# Mutating a nanobody against a BolA family transcriptional regulator

The surface that this nanobody covers on its target, a BolA family transcriptional regulator, comprises neighbouring β-strands, an adjoining loop and a short helical segment leading into the C-terminal tail. All structures and binding outcomes described here come from computation, not measurement.

Target sequence: MNADTIRELIQSGLPGADVRVLGDDGAHFEAVVIAPQFTGRSLVQRHQQVYACLGERMRAEIHALQLRTLSPEEVHKPS

Starting nanobody: QVQLVESGGGLVQAGGSLRLSCAASGYPFSDLTMGWYRQAPGKERELVAGILSFSGTTYYADSVKGRFTISRDNAKNTVYLQMNSLKPEDTAVYYCAAYAMSIDLRPYWGQGTQVTVSS

Predicted complex (target, then binder):
């Protein structure tokens, strides 16, 4: 499984989202997901929604997916 | 490095309209999530509107919904803010903001353009 496949699955499952995925070793992945569906949802709910996009086979093949989930409003907050 | 140049600000009577523009350079524009912020004297800078890079999804502050429209023209590397039905409360310096899609999501800011709405 590669980073581009993960990105495409998440983007397909979350219409309107912007997604970036990094995975230089093919086993550990990091993803930033910005989705309007995340407004008002807890971190756990957001992560469950992302994992649902990846399906059962993908969950079995991905052992480490570090997620940063943001609503669009959260992207523009000063750091 | 991303460079942002705002234009289109000015003085306008309440009920009037203005269109702000922000030209971006130094980074592939289609990869930038763009937004408009504003800051009135003595207040914090607040989000006005944003538009995502890949999806083009737009979002707005509640105070401007139905009155302001954000759009982008990727061929011109420009984001716009159409401001209608302006109120004195909209008076502020308006800033263009850009976010490159990266894990850190660091913002780039323009210099700002003044919008003054008189009653």
């Amino acid at each position: 499984m590669n980073a581009d496949t993960i990105r495409e699955l998440i983007q397909s499952g979350l219409p309107g989202a912007d997604v970036r995925v990094l995975g230089d070793d093919g086993a550990h992945f990091e993803a930033v997901v910005i989705a309007p569906q995340f407004t008002g949802r807890s971190l756990v709910q957001r992560h469950q929604q992302v994992y649902a996009c990846l399906g059962e086979r993908m969950r079995a093949e991905i052992h480490a997916l570090q997620l940063r989930t943001l609503s669009p409003e959260e992207v523009h907050k000063p750091s | 490095q991303v460079q942002l140049v705002e234009s289109g600000g000015g003085l306008v009577q309440a009920g009037g309209s203005l269109r702000l523009s922000c030209a971006a350079s130094g980074y592939p524009f289609s990869d930038l999530t763009m937004g408009w912020y504003r800051q009135a004297p003595g207040k914090e800078r607040e989000l006005v509107a944003g538009i995502l890079s890949f999806s083009g999804t737009t979002y707005y502050a509640d105070s401007v919904k139905g009155r302001f429209t954000i759009s982008r023209d990727n061929a011109k590397n420009t984001v716009y803010l159409q401001m209608n039905s302006l109120k004195p409360e909209d008076t502020a310096v308006y800033y263009c903001a850009a976010y490159a899609m990266s894990i850190d999501l660091r913002p780039y800011w323009g210099q700002g353009t003044q919008v003054t709405v008189s009653s």

Residues are numbered sequentially along each chain, without an antibody numbering scheme. Every mutation is in the nanobody, and each variant is compared with the baseline, the best design up to that point.

## L52K/Y99S

The L52K/Y99S variant is expected to reduce affinity. It puts a charge in CDR2 and removes an aromatic ring from CDR3. Neither it nor the starting design docks reliably, so contacts cannot explain the result, and the baseline stands.

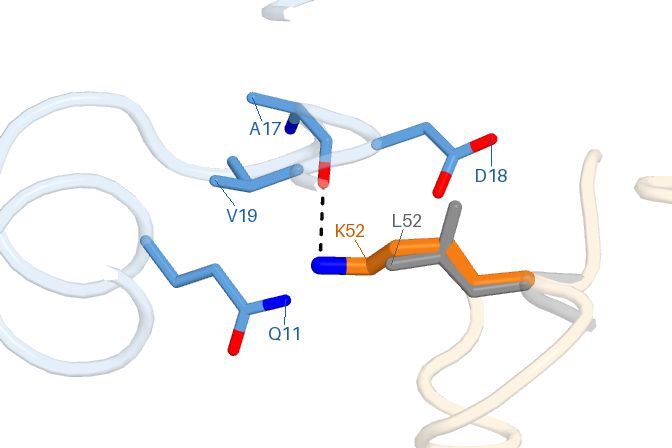
L52K near target Gln11 and Ala17 to Val19, with the old binder laid onto the new pose; close-ups show old side chains gray, new ones orange and target residues blue. Dashes in these pictures mark polar contacts in a single prediction; the discussion ignores those that don't recur across predictions.

## T33D/Y99L

With T33D in CDR1 and Y99L in CDR3, predicted affinity is essentially unchanged. The binding mode remains uncertain, leaving no contacts to interpret, and the pair is set aside.

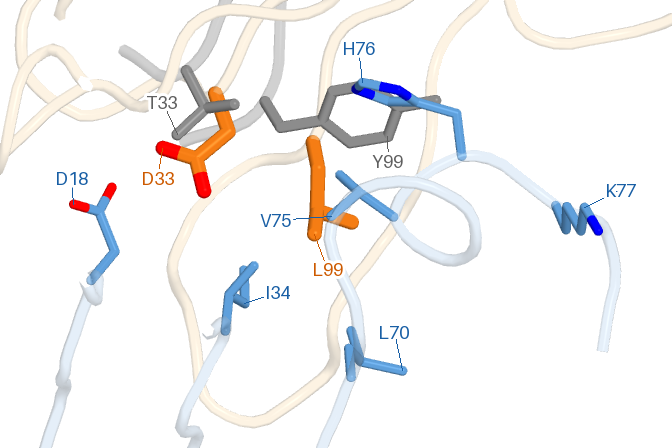
T33D/Y99L with target Asp18, Ile34, Val75 and His76.

## Y99L/I103F

Combining Y99L with I103F, also in CDR3, is expected to enhance affinity. A defined pose emerges, with Leu99 against the target's Val75. Phe103 rests on target Glu30, Gln66, Leu67 and Arg68, and its backbone hydrogen-bonds to Arg68. These two hydrophobic anchors may settle the loop, although neither mutation is tested alone. The variant becomes the baseline.

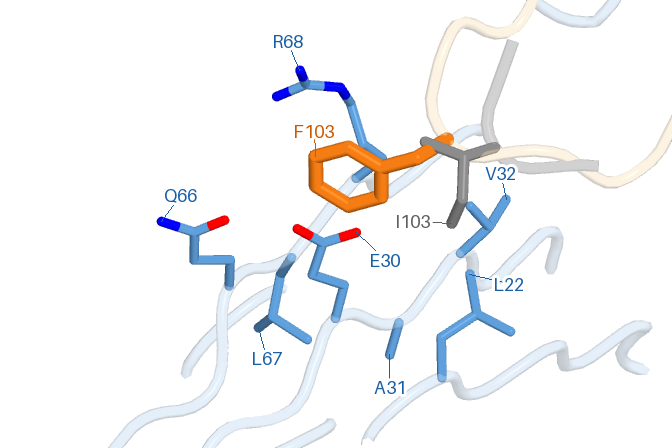
I103F with target Glu30, Gln66, Leu67 and Arg68.

## T33V

An enhancement in affinity is expected from T33V. Valine keeps threonine's contact with target Val75 and its backbone hydrogen bond to His76, but gives up a hydrogen bond to Asp18, while the nanobody's Phe103 leaves Leu67. A methyl group probably suits the nonpolar surroundings of Val75 better than a hydroxyl does. Val33 is carried forward.

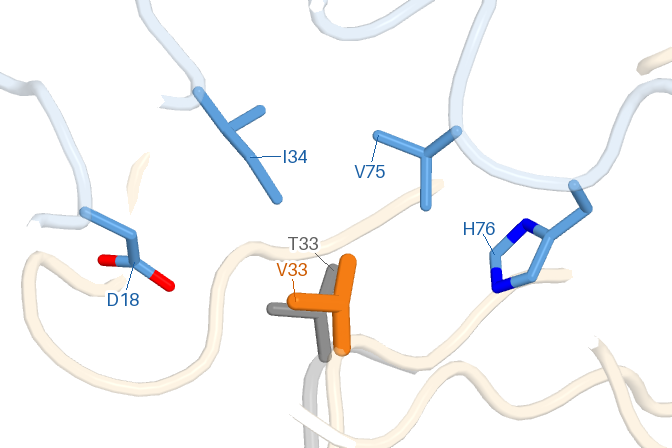
T33V with target Asp18, Ile34, Val75 and His76.

## S53A

The CDR2 mutation S53A is expected to enhance affinity. Serine bonds to target Asp18 through both backbone and side chain, whereas alanine retains only the backbone bond. The contacts do not explain the gain, though the hydroxyl may not repay the cost of shedding its water. Ala53 joins the baseline.

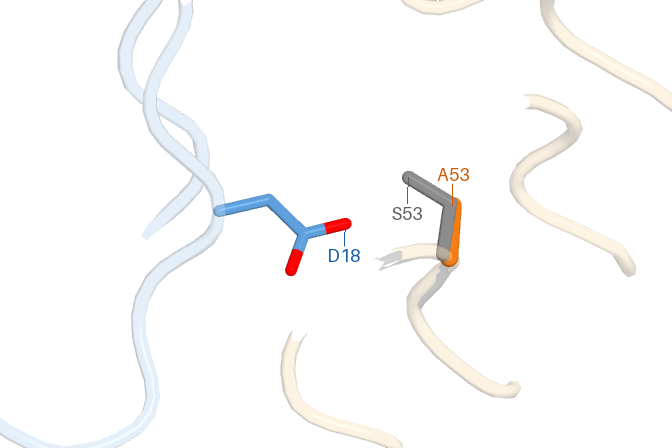
S53A beside target Asp18.

## T57G

Affinity is expected to be reduced by T57G. Thr57 in CDR2 hydrogen-bonds to the backbone of the target's loop residue Gly16, while glycine makes no lasting contact. The nanobody's Leu52 also leaves Ile34, although Phe103 gains a contact with Gln66. The missing bond and added flexibility plausibly loosen CDR2, and threonine is retained.

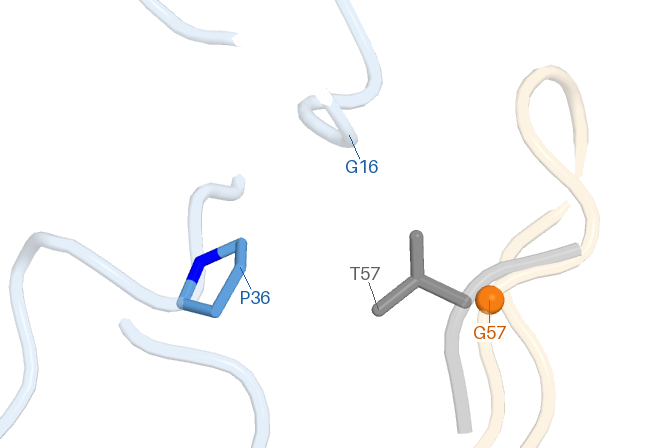
T57G with target Gly16 and Pro36.

## M101Q

Introducing M101Q into CDR3 is expected to reduce affinity. Methionine lies across target Asp18, Val19, Arg20, Val32 and Ile34, with a backbone hydrogen bond to Arg20. Glutamine hydrogen-bonds to Asp18 but otherwise touches only Ile34, and the nanobody's Phe103 loses Val32. A polar amide seems a poor substitute for a thioether on this partly hydrophobic strand surface, so Met101 stays.

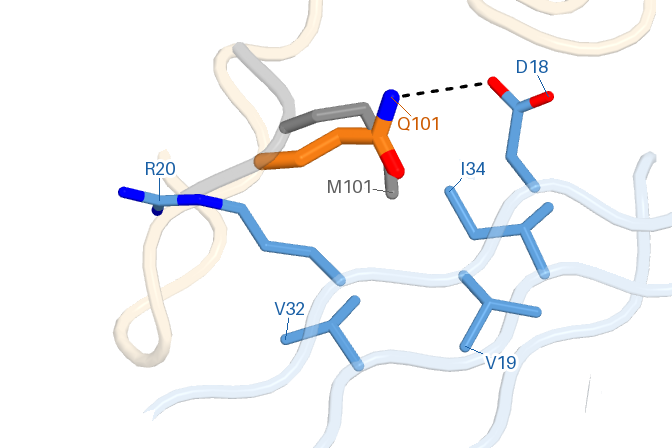
M101Q with target Asp18, Val19, Arg20, Val32 and Ile34.

## S55D

For S55D, a large reduction in affinity is expected. Ser55 in CDR2 sits against target Gly16, hydrogen-bonds to its backbone, and bonds to Asp18 through both backbone and side chain. Aspartate only grazes Gly16, and the nanobody's Leu52 loses Ile34. Repulsion between the new carboxylate and Asp18 probably breaks up the network. The baseline keeps serine.

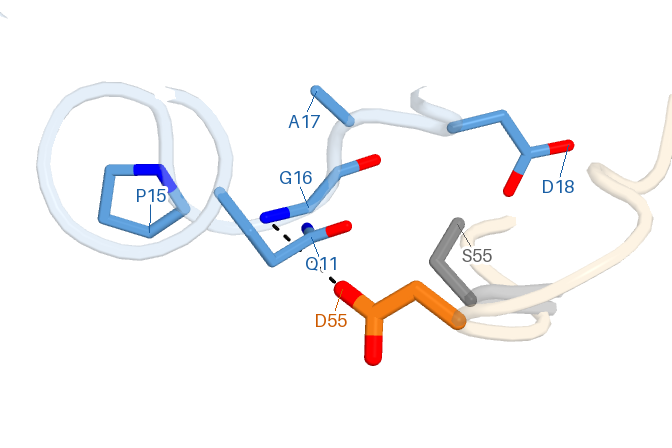
S55D with target Gln11 and Pro15 to Asp18.

## A53D

A53D is expected to reduce affinity sharply. The backbone bond to target Asp18 survives and the nanobody's Phe54 gains a contact with Gln11, but Ser55 loses a hydrogen bond to Asp18. Either the charge or the bulk of aspartate could disturb this site, and the mutation is discarded.

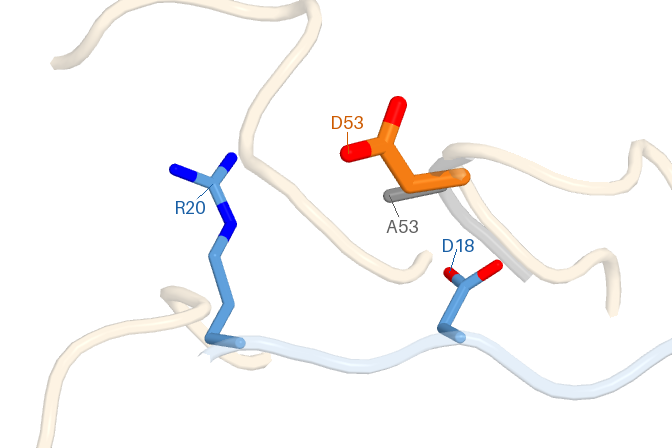
A53D with target Asp18 and Arg20.

## A53K

The opposite charge, A53K, is expected to reduce affinity greatly. Lysine preserves the backbone bond but forms no salt bridge with target Asp18. Elsewhere in the nanobody, Asp31 loses its salt bridge with Arg20, Ser55 a hydrogen bond to Asp18, and Phe103 its contact with Val32. Since both charges fare badly, position 53 appears to need a small, neutral residue, and alanine remains.

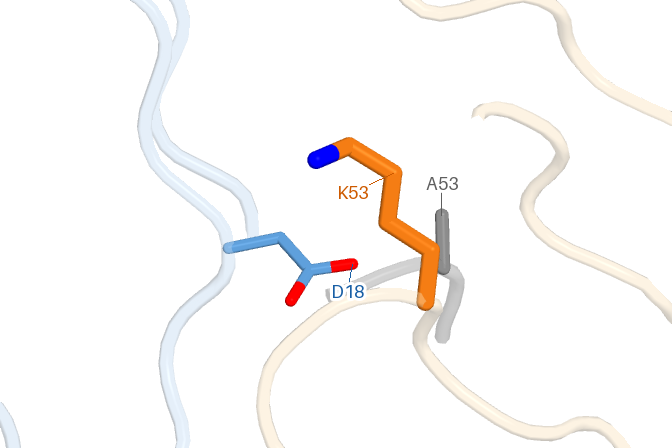
A53K beside target Asp18.

## L52I

A steep reduction in affinity is expected with L52I. Leu52 fits against target Asp18 and Ile34, whereas the isoleucine variant cannot be placed with confidence. The isomers are similarly hydrophobic, which suggests that shape matters and that branching next to the backbone fits poorly here. Leucine is kept.

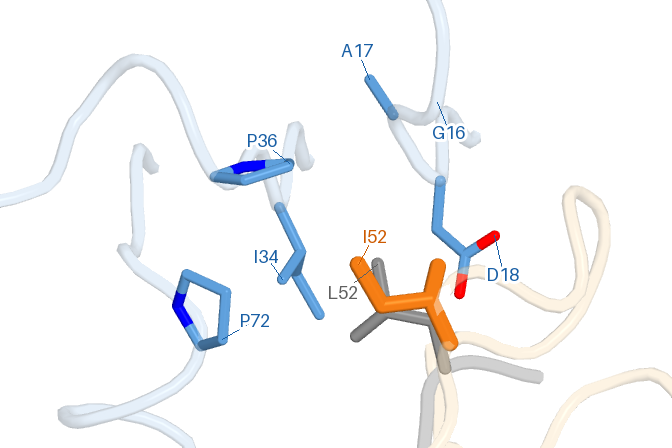
L52I with target Gly16 to Asp18, Ile34, Pro36 and Pro72.

## L99V

Shortening a CDR3 side chain through L99V is expected to enhance affinity. Leucine contacts only target Val75, while valine touches both Val75 and His76. The more compact residue may let the target's C-terminal segment sit closer, and it enters the baseline.

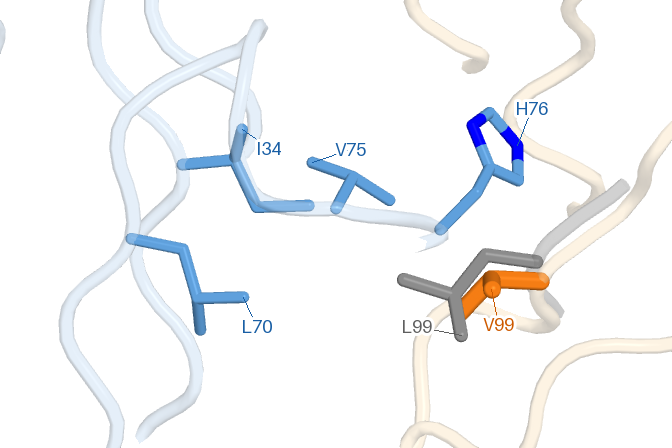
L99V with target Ile34, Leu70, Val75 and His76.

## Y59W/F103L

Together, Y59W and F103L are expected to enhance affinity. In CDR2, Tyr59 touches target Pro72 and hydrogen-bonds to its backbone; tryptophan forgoes the bond but spreads its larger ring over Pro72 and Val75. Leu103 keeps Glu30 and the backbone bond to Arg68 and adds Leu22, while surrendering phenylalanine's packing against Ala31, Val32 and Gln66 to Arg68.

Elsewhere, the nanobody's Leu52 gains Ala17, Leu47 loses Glu73, and Phe54 loses Val19 and Arg20. The benefit cannot be assigned to either mutation, and both are carried forward.

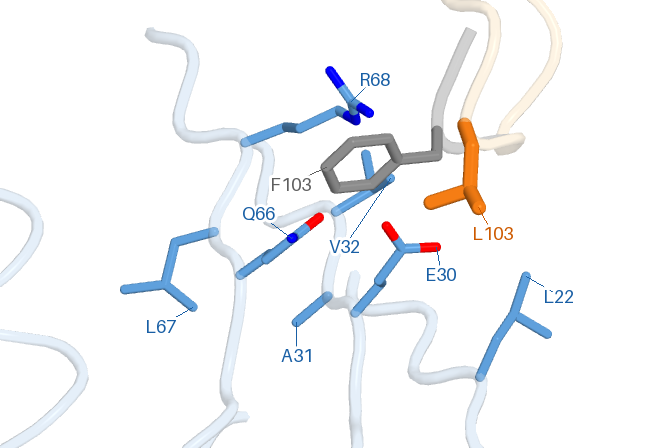
F103L with target Leu22, Glu30 to Val32 and Gln66 to Arg68.

## L103R

L103R is expected to leave affinity about the same. Arginine retains leucine's contacts with target Leu22 and Glu30 and the backbone bond to Arg68, and adds a salt bridge to Glu30. The cost of desolvating the charges may cancel the benefit of pairing them. Leu103 remains in the baseline.

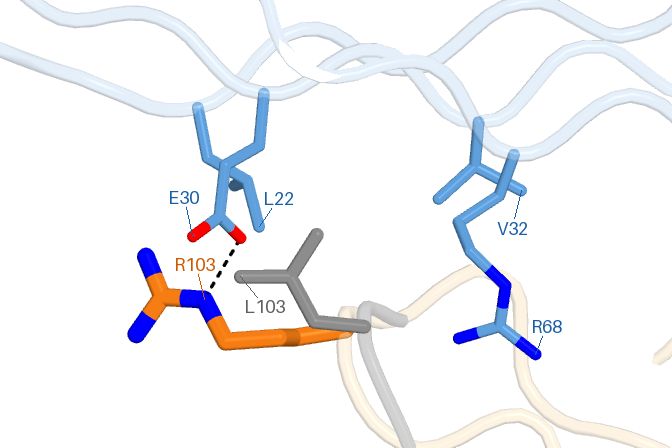
L103R with target Leu22, Glu30, Val32 and Arg68.

## V33Y/T57S

The V33Y/T57S pair is expected to reduce affinity severely. In the baseline, Val33 engages target Val75 and His76, and Thr57 bonds to Gly16; the variant has no dependable binding mode. Crowding by tyrosine is plausible, since serine at least conserves a hydroxyl, but the two effects are not separated. Neither mutation is adopted.

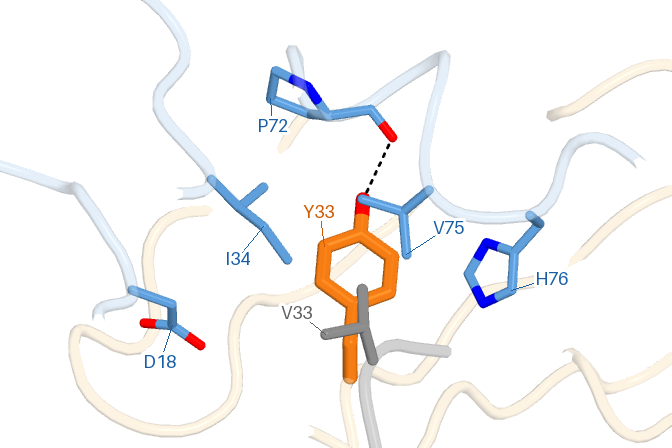
V33Y with target Asp18, Ile34, Pro72, Val75 and His76.

## L52Y/L103E

With L52Y/L103E, affinity is expected to be greatly reduced. The baseline's Leu52 contacts target Ala17, Asp18 and Ile34, and Leu103 contacts Leu22, Glu30 and Arg68, but the variant's pose is unresolved. Tyrosine may be too bulky and glutamate may repel Glu30, though either or both could be responsible. The baseline is unchanged.

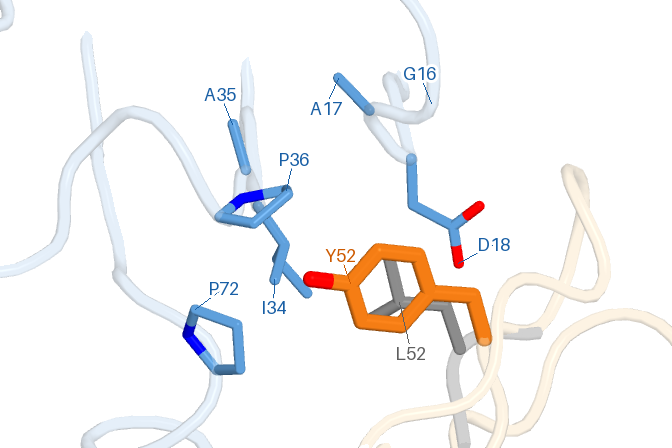
L52Y with target Gly16 to Asp18, Ile34 to Pro36 and Pro72.

## The resulting design

The best design carries T33V/S53A/Y59W/Y99V/I103L relative to the start. It has a confidently modelled interface and is expected to have greatly enhanced affinity.

Final nanobody: QVQLVESGGGLVQAGGSLRLSCAASGYPFSDLVMGWYRQAPGKERELVAGILAFSGTTWYADSVKGRFTISRDNAKNTVYLQMNSLKPEDTAVYYCAAVAMSLDLRPYWGQGTQVTVSS

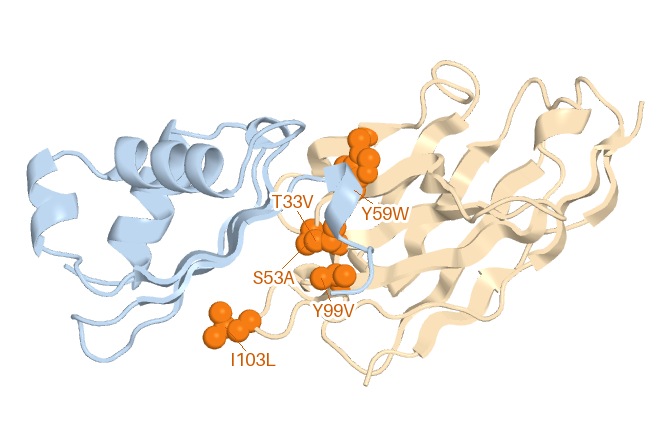
The whole final complex, with the target pale blue, the nanobody pale orange and side chains that differ from the start as orange spheres.

## What the target wants from a binder

Around the target's Gly16 and Asp18, the predictions favor a close-fitting CDR2, with leucine at 52, a small neutral residue at 53, and hydroxyls at 55 and 57. The backbones of nanobody residues 53 to 55 all bond to Asp18, and Asp31 in CDR1 pairs with Arg20.

Across the target's strands, they favor a flexible hydrophobic residue at 101, where methionine covers Val19, Val32 and Ile34, alongside Leu105 on Val32, Arg68 and Leu70. Position 103 is more tolerant, accepting leucine or arginine while its backbone bonds to Arg68.

At the target's Pro72, Val75 and His76, the preferred design uses compact valines at 33 and 99 and tryptophan at 59. The nanobody's Tyr37, Ala97, Pro107 and Trp109 further enclose His76.

The predictions argue against either charge at 53, an acid at 55, isoleucine at 52, glycine at 57 and a polar amide at 101. Tyrosine at 33 or 52 and glutamate at 103 are also suspect, though tested only in pairs. Overall, they favor snug nonpolar packing and an intact CDR2 network over added hydrogen bonds or salt bridges.